Target, a glyoxalase/bleomycin resistance protein/dioxygenase from Paenibacillus (possibly one domain of it): MFLNNYSYSSFGVDDIAKAAIFYGNTLGLKVEEDGFGFKLSLNGTEVYVMPMGPHYQPAAYHVLNFDVSNIEQAVADLRQQGIAIEVIAGMEHDELGIMRGKAAGTGPDMAIFKDPSGNMLAVIEE
Binder, the starting nanobody: QVQLVETGGGLVQAGGSLRLSCAASGNINDDYNLGWYRQAPGKQRELVAAIFSGGLKVYADSVQGRFTISRDNAKNAVYLQMNSLTPEDTAVYFCNAKKIRDVIIDSDGDYWGQGTQVTVSS

Structure prediction before any mutation:
Amino acid sequence: MFLNNYSYSSFGVDDIAKAAIFYGNTLGLKVEEDGFGFKLSLNGTEVYVMPMGPHYQPAAYHVLNFDVSNIEQAVADLRQQGIAIEVIAGMEHDELGIMRGKAAGTGPDMAIFKDPSGNMLAVIEE
Amino acid sequence: QVQLVETGGGLVQAGGSLRLSCAASGNINDDYNLGWYRQAPGKQRELVAAIFSGGLKVYADSVQGRFTISRDNAKNAVYLQMNSLTPEDTAVYFCNAKKIRDVIIDSDGDYWGQGTQVTVSS
Repeated sequence: MFLNNYSYSSFGVDDIAKAAIFYGNTLGLKVEEDGFGFKLSLNGTEVYVMPMGPHYQPAAYHVLNFDVSNIEQAVADLRQQGIAIEVIAGMEHDELGIMRGKAAGTGPDMAIFKDPSGNMLAVIEE
Repeated sequence: QVQLVETGGGLVQAGGSLRLSCAASGNINDDYNLGWYRQAPGKQRELVAAIFSGGLKVYADSVQGRFTISRDNAKNAVYLQMNSLTPEDTAVYFCNAKKIRDVIIDSDGDYWGQGTQVTVSS
């Protein structure tokens, strides 16, 4: 198979400049120019963000997940940056917008937010 | 801690040029994404240009092709060259440095200058 080869994940955006601002400026992640788009250099992984044009349709699932030690603080930090926490139809959320899977016995605690292209991202507390 | 000081603002005729400078008191090398914002009276602050630690530059549509952001790590500074100015460019311009982080739960490290006025006369 492809053992010992470099591997990475990728997702699309409809506006590369707005995406670079969101990930690099709003979220404060390391953004590096790479070909037609940019690379996010995260702890232990790299993700390529590709320009797909104005007709891009976001996936119906989270394209990037952040493991956090304190989800209440993560949600507060996101809101301080002007990022709304998404309410997902059919899911119960607390007053902070957090899905409390640990208390419900269904999974981790999770909160969802979106980038400017409508891609879903999550903060997850195991 | 980082302190940012903008200079180079002033009054200029339409069609003219200005160069804004932002001097940092702290090290703003590879650990920060840098940007210029502006705020016109009665409007919200908007991004003008950003330069990321990896060298990628992005511009607002309204300034694309007229403005150029650059950085000088040796001088611990970031610049905005503004050409072909119009009265719509009149605003207070702010320098911003945002610390790069692996974890988004820490909002520390977002630094702003006091601003420098740019006025473009018709």

The nanobody is a single antibody domain, and its three variable loops (CDR1, CDR2 and CDR3) do most of the touching. Residues are numbered sequentially along each chain shown. On the target, the site combines helix residues such as Lys18, Ala20, Ile21, Gly24 and Asn25 with strand residues such as Leu29, Lys30, Val31, Glu33 and Phe66, plus the loop around Leu27 and Gly28. Greasy patches therefore lie beside charged side chains and exposed backbone.

In the starting design, CDR2 covers Ala20, Ile21, Gly24, Val31, Glu33 and Phe38 of the target. CDR3 reaches from Asn25 and Gly28 to a nonpolar pocket lined by Phe66, Leu78, Phe113 and Val123. All structures and outcomes here are computed, not measured, so experiments might tell a different story. Each trial is judged against the current lead, which at first is the starting design.

Problem, trial 1. In CDR3, binder Ile104 sits against target Phe66, Leu78, Phe113 and Val123. Would I104W likely compromise the hold of the binder on the target?

Solution. Unlikely; the predicted hold stays about the same, and the current lead is unchanged. Trp104 still contacts Phe66, Leu78 and Val123 and adds Val68, Ala74 and Asp77, but loses Phe113. Elsewhere, the binder's Asn96 gives up its hydrogen bond to Asn25. A large aromatic side chain suits a greasy pocket, and its new contacts may simply offset those losses.

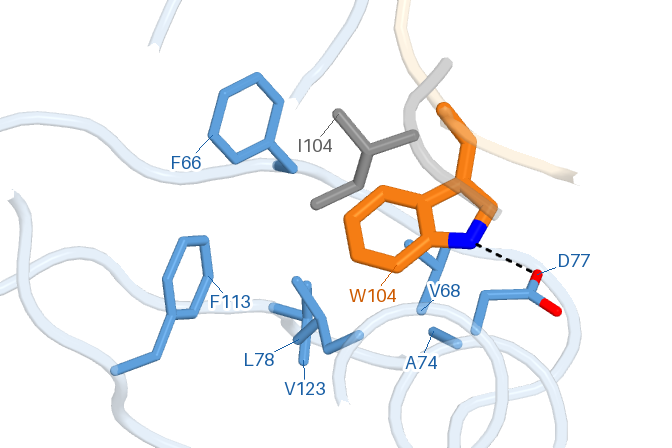
Close-up of I104W, with the old side chain gray, the new one orange and target residues blue, including Phe66, Leu78, Phe113 and Val123. The close-ups each come from a single predicted structure, whose polar contacts are dashed; some don't hold up in repeat predictions, and the text doesn't count them.

Problem, trial 2. Two swaps arrive together: L56V/D106E. Binder Leu56, in CDR2, rests on target Glu33 and Phe38, while Asp106, in CDR3, only grazes Asp77. I'm tempted to drop the pair from the panel. Would that mean missing a better binder?

Solution. No, drop it; binding is predicted to decline, and the current lead stays. The model gives no trustworthy placement for either new side chain, so the contacts don't explain the result. Valine is shorter than leucine and may cover less of the target, while glutamate keeps aspartate's negative charge near Asp77. With both changed at once, neither can be blamed alone.

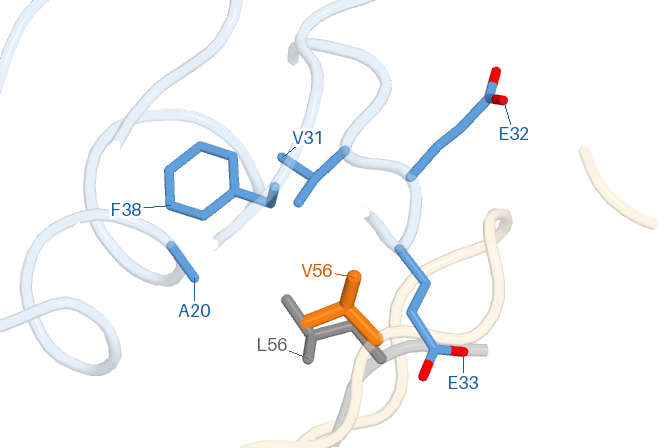
Close-up of L56V from the paired trial, with target residues Ala20, Val31, Glu33 and Phe38.

Problem, trial 3. Binder Phe52, in CDR2, lies against target Ala20, Gly24 and Val31. Predict the consequence of F52E for target engagement.

Solution. Probably weaker engagement, so the current lead keeps Phe52. The position of Glu52 is too uncertain to list its contacts. The likely reason is polarity: a negatively charged side chain is a poor substitute for a greasy one beside alanine and valine.

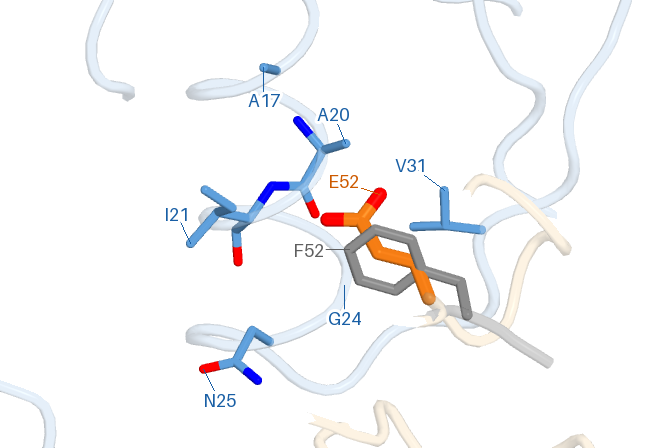
Close-up of F52E, laid onto the earlier design's pose, with target residues Ala20, Ile21, Gly24 and Val31.

Problem, trial 4. Binder Leu56 is changed again, this time alone. It still rests on target Glu33 and Phe38. Verdict on L56Q?

Solution. Detrimental, by prediction; the current lead stands. No reliable pose emerges for Gln56, so its contacts remain unknown. Glutamine is about as long as leucine but polar, which suggests that length alone is not enough and that a nonpolar side chain matters here.

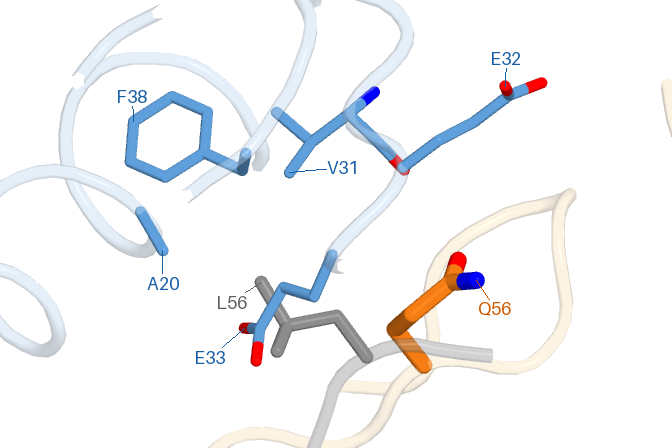
Close-up of L56Q, with target residues Ala20, Val31, Glu33 and Phe38.

Problem, trial 5. The same leucine, with the same neighbors Glu33 and Phe38, is now replaced by a positively charged residue. Would L56R likely compromise the hold of the binder on the target?

Solution. Yes, the model expects a weaker hold, and Leu56 remains in the current lead. One might hope for attraction between Arg56 and the target's negatively charged Glu33, but the model places the arginine with too little confidence to show any such contact. Any attraction apparently fails to repay the loss of a greasy side chain.

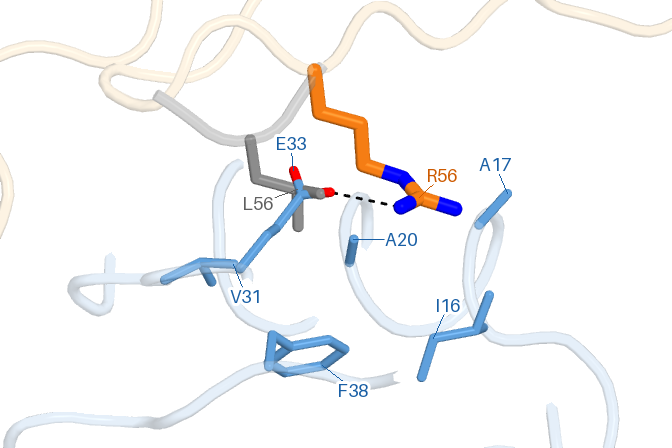
Close-up of L56R, with target residues Ala20, Val31, Glu33 and Phe38.

Problem, trial 6. Back to binder Phe52, which covers target Ala20, Gly24 and Val31. I'm tempted to drop F52L from the panel. Would that mean missing a better binder?

Solution. Yes, keep it; it is predicted to bind better, and F52L joins the current lead. Leu52 touches Gly24 and Asn25. Nearby, the binder's Leu47 now meets Asn25 and Asp102 meets Leu42, although Asn33 loses its hydrogen bond to the backbone of Leu29 and Val58 leaves Ala17. The contact list is mixed, but a smaller side chain that stays nonpolar may fit this spot better.

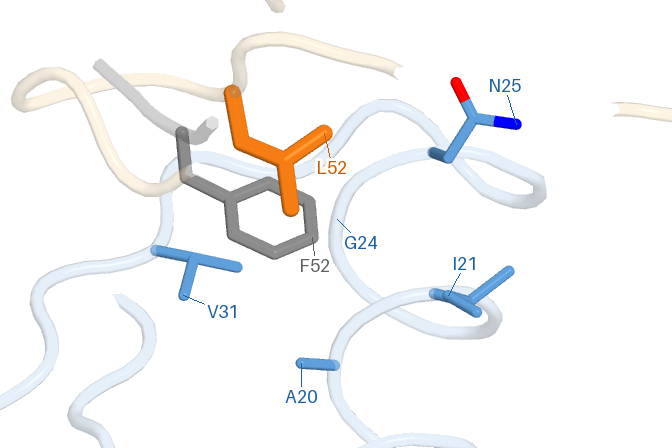
Close-up of F52L, with target residues Ala20, Gly24, Asn25 and Val31.

Problem, trial 7. Next door in CDR2, binder Ser53 lies on target Lys30, and its side chain hydrogen-bonds to the backbone of Val31. Predict the consequence of S53M for target engagement.

Solution. Probably much weaker engagement; the current lead keeps Ser53. Met53 has no dependable placement in the model. Methionine has no hydroxyl with which to replace serine's hydrogen bond, and it is considerably larger, so either difference could contribute.

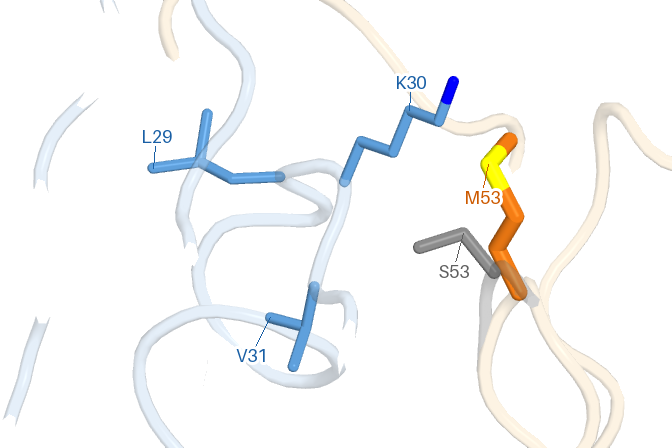
Close-up of S53M, with target residues Leu29, Lys30 and Val31.

Problem, trial 8. In the current lead, binder Leu56 contacts target Glu33 but no longer Phe38. Verdict on L56M?

Solution. Neutral, as predicted; the current lead keeps leucine. Met56 retains Glu33 and adds Ala20. Methionine is nonpolar and similar in size to leucine, which probably explains why it is tolerated, though the extra contact brings no predicted gain.

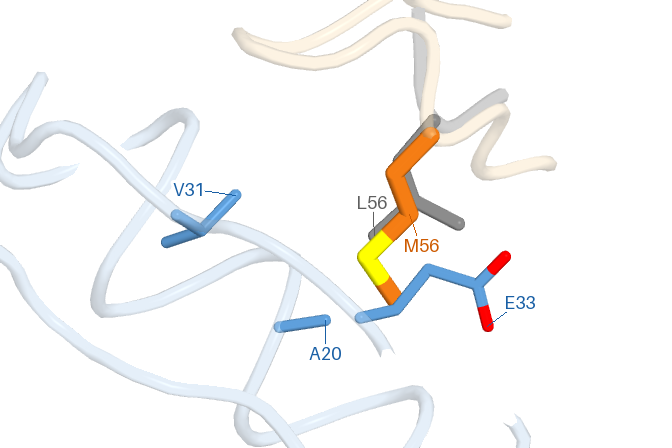
Close-up of L56M, with target residues Ala20, Val31 and Glu33.

Problem, trial 9. Binder Ser107, late in CDR3, makes only slight contact with target Asp77 and Gln80. Would S107G likely compromise the hold of the binder on the target?

Solution. Unlikely; the hold is predicted to stay about the same, and the current lead is unchanged. Gly107 still grazes Asp77 but not Gln80. Nearby, the binder's Lys98 trades a hydrogen bond to the backbone of Asn25 for packing against that residue. Since Ser107 contributed so little contact, removing its side chain probably costs little.

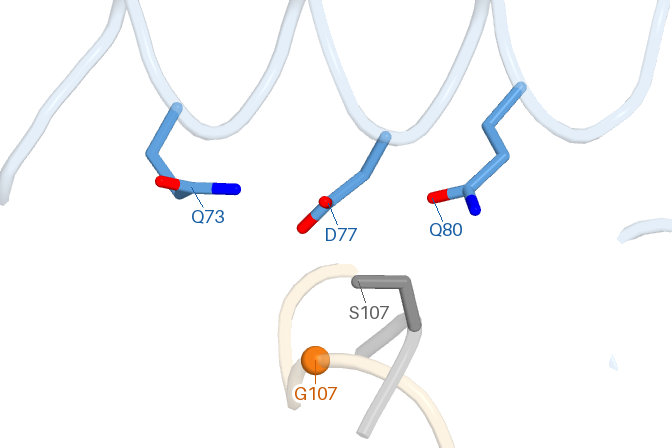
Close-up of S107G, with target residues Gln73, Asp77 and Gln80.

Problem, trial 10. Two CDR3 swaps come as a pair: V103T/I105L. Binder Val103 lightly touches target Leu29, and Ile105 lightly touches Asp77. I'm tempted to drop the pair from the panel. Would that mean missing a better binder?

Solution. Yes, keep it; the pair is predicted to bind better, and both swaps enter the current lead. Thr103 grazes Phe66 as well as Leu29, while Leu105 still only brushes Asp77. These small differences don't really account for the gain, and without either swap tested alone, the credit can't be divided.

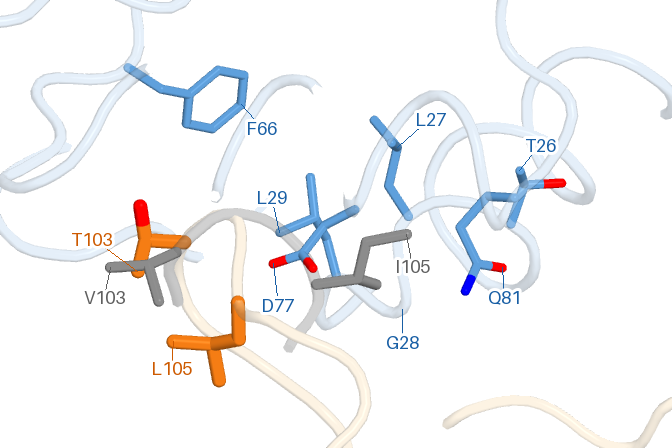
Close-up of V103T/I105L, with target residues Leu29, Phe66 and Asp77.

Problem, trial 11. In CDR1, the side chain of binder Asn33 hydrogen-bonds to the backbone of target Gly24. Predict the consequence of N33I for target engagement.

Solution. Probably stronger engagement, so N33I is carried forward in the current lead. Ile33 gives up the hydrogen bond and sits on Gly28 instead. In CDR2, Leu52 regains Ala20 and Ser53 again lies on Lys30. A greasy side chain may pay off more here than the single polar contact it replaces.

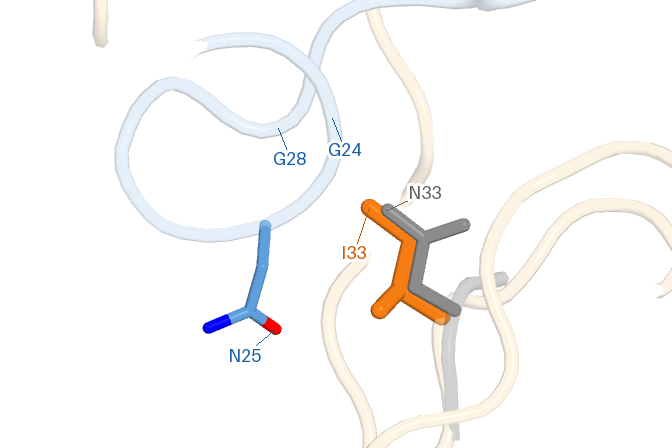
Close-up of N33I, with target residues Gly24, Asn25 and Gly28.

Problem, trial 12. Binder Ser53 still lies on target Lys30 and hydrogen-bonds through its side chain to the backbone of Val31. Threonine also carries a hydroxyl, but adds a methyl group. Verdict on S53T?

Solution. Detrimental, and by a large predicted margin; the current lead retains serine. Thr53 only skims Lys30, and the bond to Val31 is gone. In CDR3, Arg101 loses its backbone hydrogen bonds with Gly28 and Lys30, and Asp102 leaves Leu42, while Ile104 gains Leu27. The added bulk, though small, may be too much for this position.

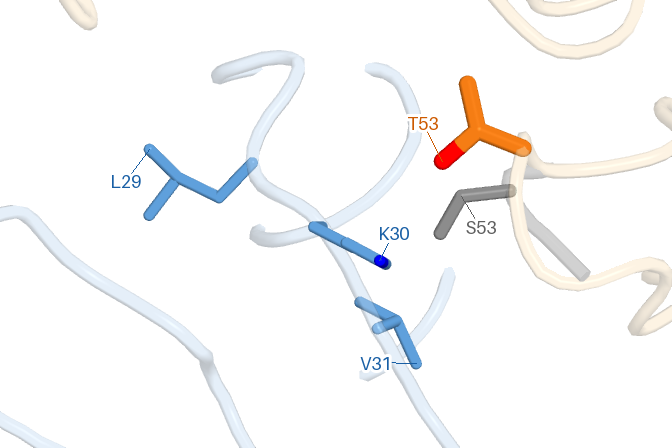
Close-up of S53T, with target residues Leu29, Lys30 and Val31.

Problem, trial 13. Binder Ile100, in CDR3, rests on target Lys30. Would I100V likely compromise the hold of the binder on the target?

Solution. Unlikely; the predicted hold is about the same, and Ile100 stays in the current lead. Val100 keeps the contact with Lys30. Valine is only slightly smaller than isoleucine and equally nonpolar, so little probably changes.

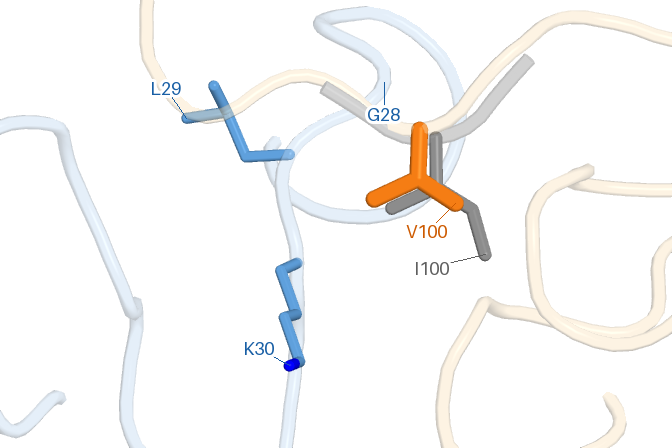
Close-up of I100V, with target residues Gly28, Leu29 and Lys30.

Problem, trial 14. Binder Asp106 barely meets target Asp77, a residue of the same negative charge. I'm tempted to drop D106H from the panel. Would that mean missing a better binder?

Solution. No, it is predicted to bind about the same, so the current lead keeps Asp106. His106 does rest more fully on Asp77. Removing a negative charge beside another might have been expected to help, but here the fuller contact yields no clear predicted benefit.

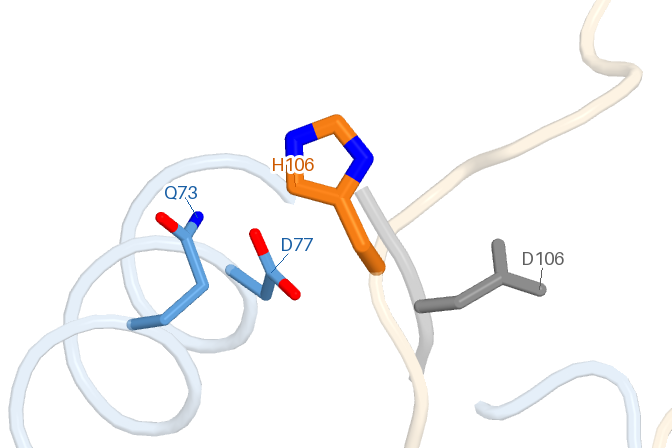
Close-up of D106H, with target residues Gln73 and Asp77.

Problem, trial 15. Binder Val58, at the far end of CDR2, lies against target Ile21. Predict the consequence of V58N for target engagement.

Solution. Probably much weaker engagement; the current lead keeps valine. Asn58 still touches Ile21, but losses appear around it: Leu47 leaves Asn25, Leu52 leaves Val31, and the binder's Asp61 loses its salt bridge with Lys18. A polar side chain is likely a poor partner for a greasy isoleucine, even with the contact nominally kept.

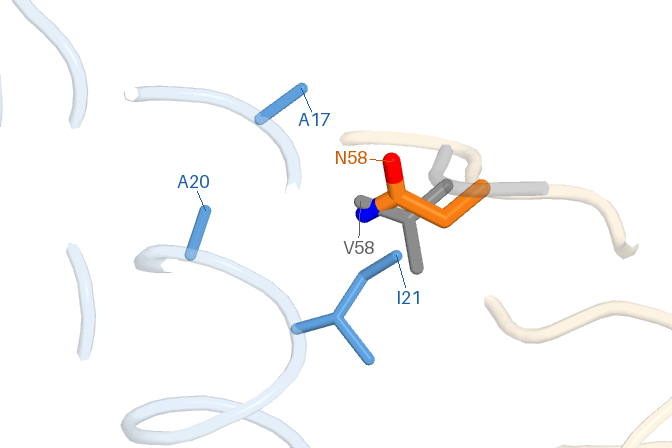
Close-up of V58N, with target residues Ala17, Ala20 and Ile21.

Problem, trial 16. Another pair: L52F/S107L. Binder Leu52 contacts target Ala20, Gly24, Asn25 and Val31, while Ser107 barely reaches Asp77. Verdict on the pair?

Solution. Detrimental, with a large predicted loss; the current lead is unchanged. Neither Phe52 nor Leu107 has a confident placement, so contacts can't explain the drop. Both new side chains are bulkier than the old ones, which may matter, but the pair doesn't reveal which swap does the harm.

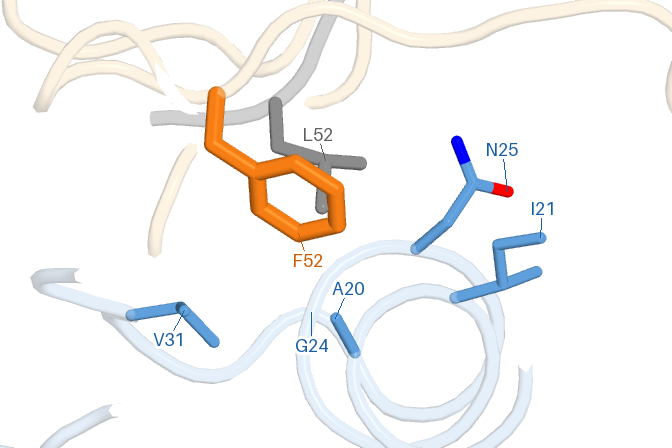
Close-up of L52F from the paired trial, with target residues Ala20, Gly24, Asn25 and Val31.

The overall best is therefore the lead carrying N33I, F52L, V103T and I105L. It is predicted to bind far better than the starting design, though its modelled interface earns only moderate confidence.
Best design: QVQLVETGGGLVQAGGSLRLSCAASGNINDDYILGWYRQAPGKQRELVAAILSGGLKVYADSVQGRFTISRDNAKNAVYLQMNSLTPEDTAVYFCNAKKIRDTILDSDGDYWGQGTQVTVSS

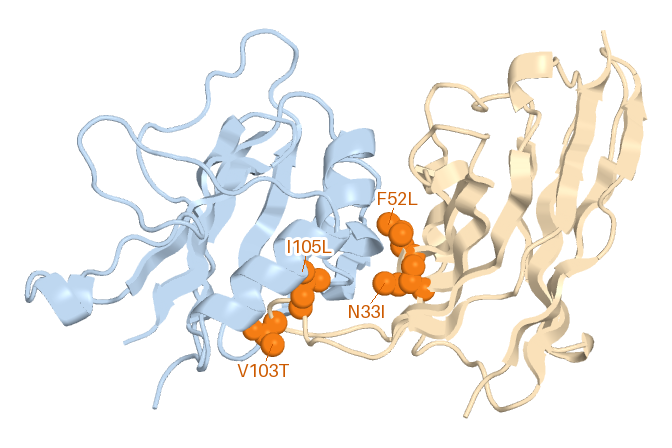
The whole final complex, with the target pale blue, the binder pale orange and the side chains that differ from the start shown as orange spheres.

What does this target want from a binder? The predictions favor a nonpolar CDR2 with one small polar residue in its midst. Position 52 faces Ala20, Gly24, Asn25 and Val31 and favors leucine. Phenylalanine ranks lower in the starting design, and glutamate lower still; phenylalanine's later return is clouded by its partner swap. Position 53 favors serine, which is small and bonds to the backbone of Val31; both larger replacements do badly, even the one with a hydroxyl. Position 56, by Glu33, accepts leucine or methionine but not glutamine or arginine, and valine's case is unsettled because it came with a second swap. Position 58 favors valine against Ile21, and asparagine is best avoided.

In CDR1, isoleucine at 33 is favored over asparagine. In CDR3, position 104 fills the pocket by Phe66 and Phe113 and tolerates isoleucine or tryptophan, while position 100 takes isoleucine or valine over Lys30. Threonine at 103 and leucine at 105 are favored as a pair only. Positions 106 and 107 touch the target lightly, and the single swaps there change little.

Other modelled contacts were never tested by a swap, so they are sensible to keep rather than proven to matter: Tyr37 and Lys98 at Asn25, Asp61 with Lys18, and Arg101 along the backbone from Leu27 to Lys30. Overall, the predictions advise against putting charge or extra polarity into the greasy parts of CDR2, and against adding bulk at position 53.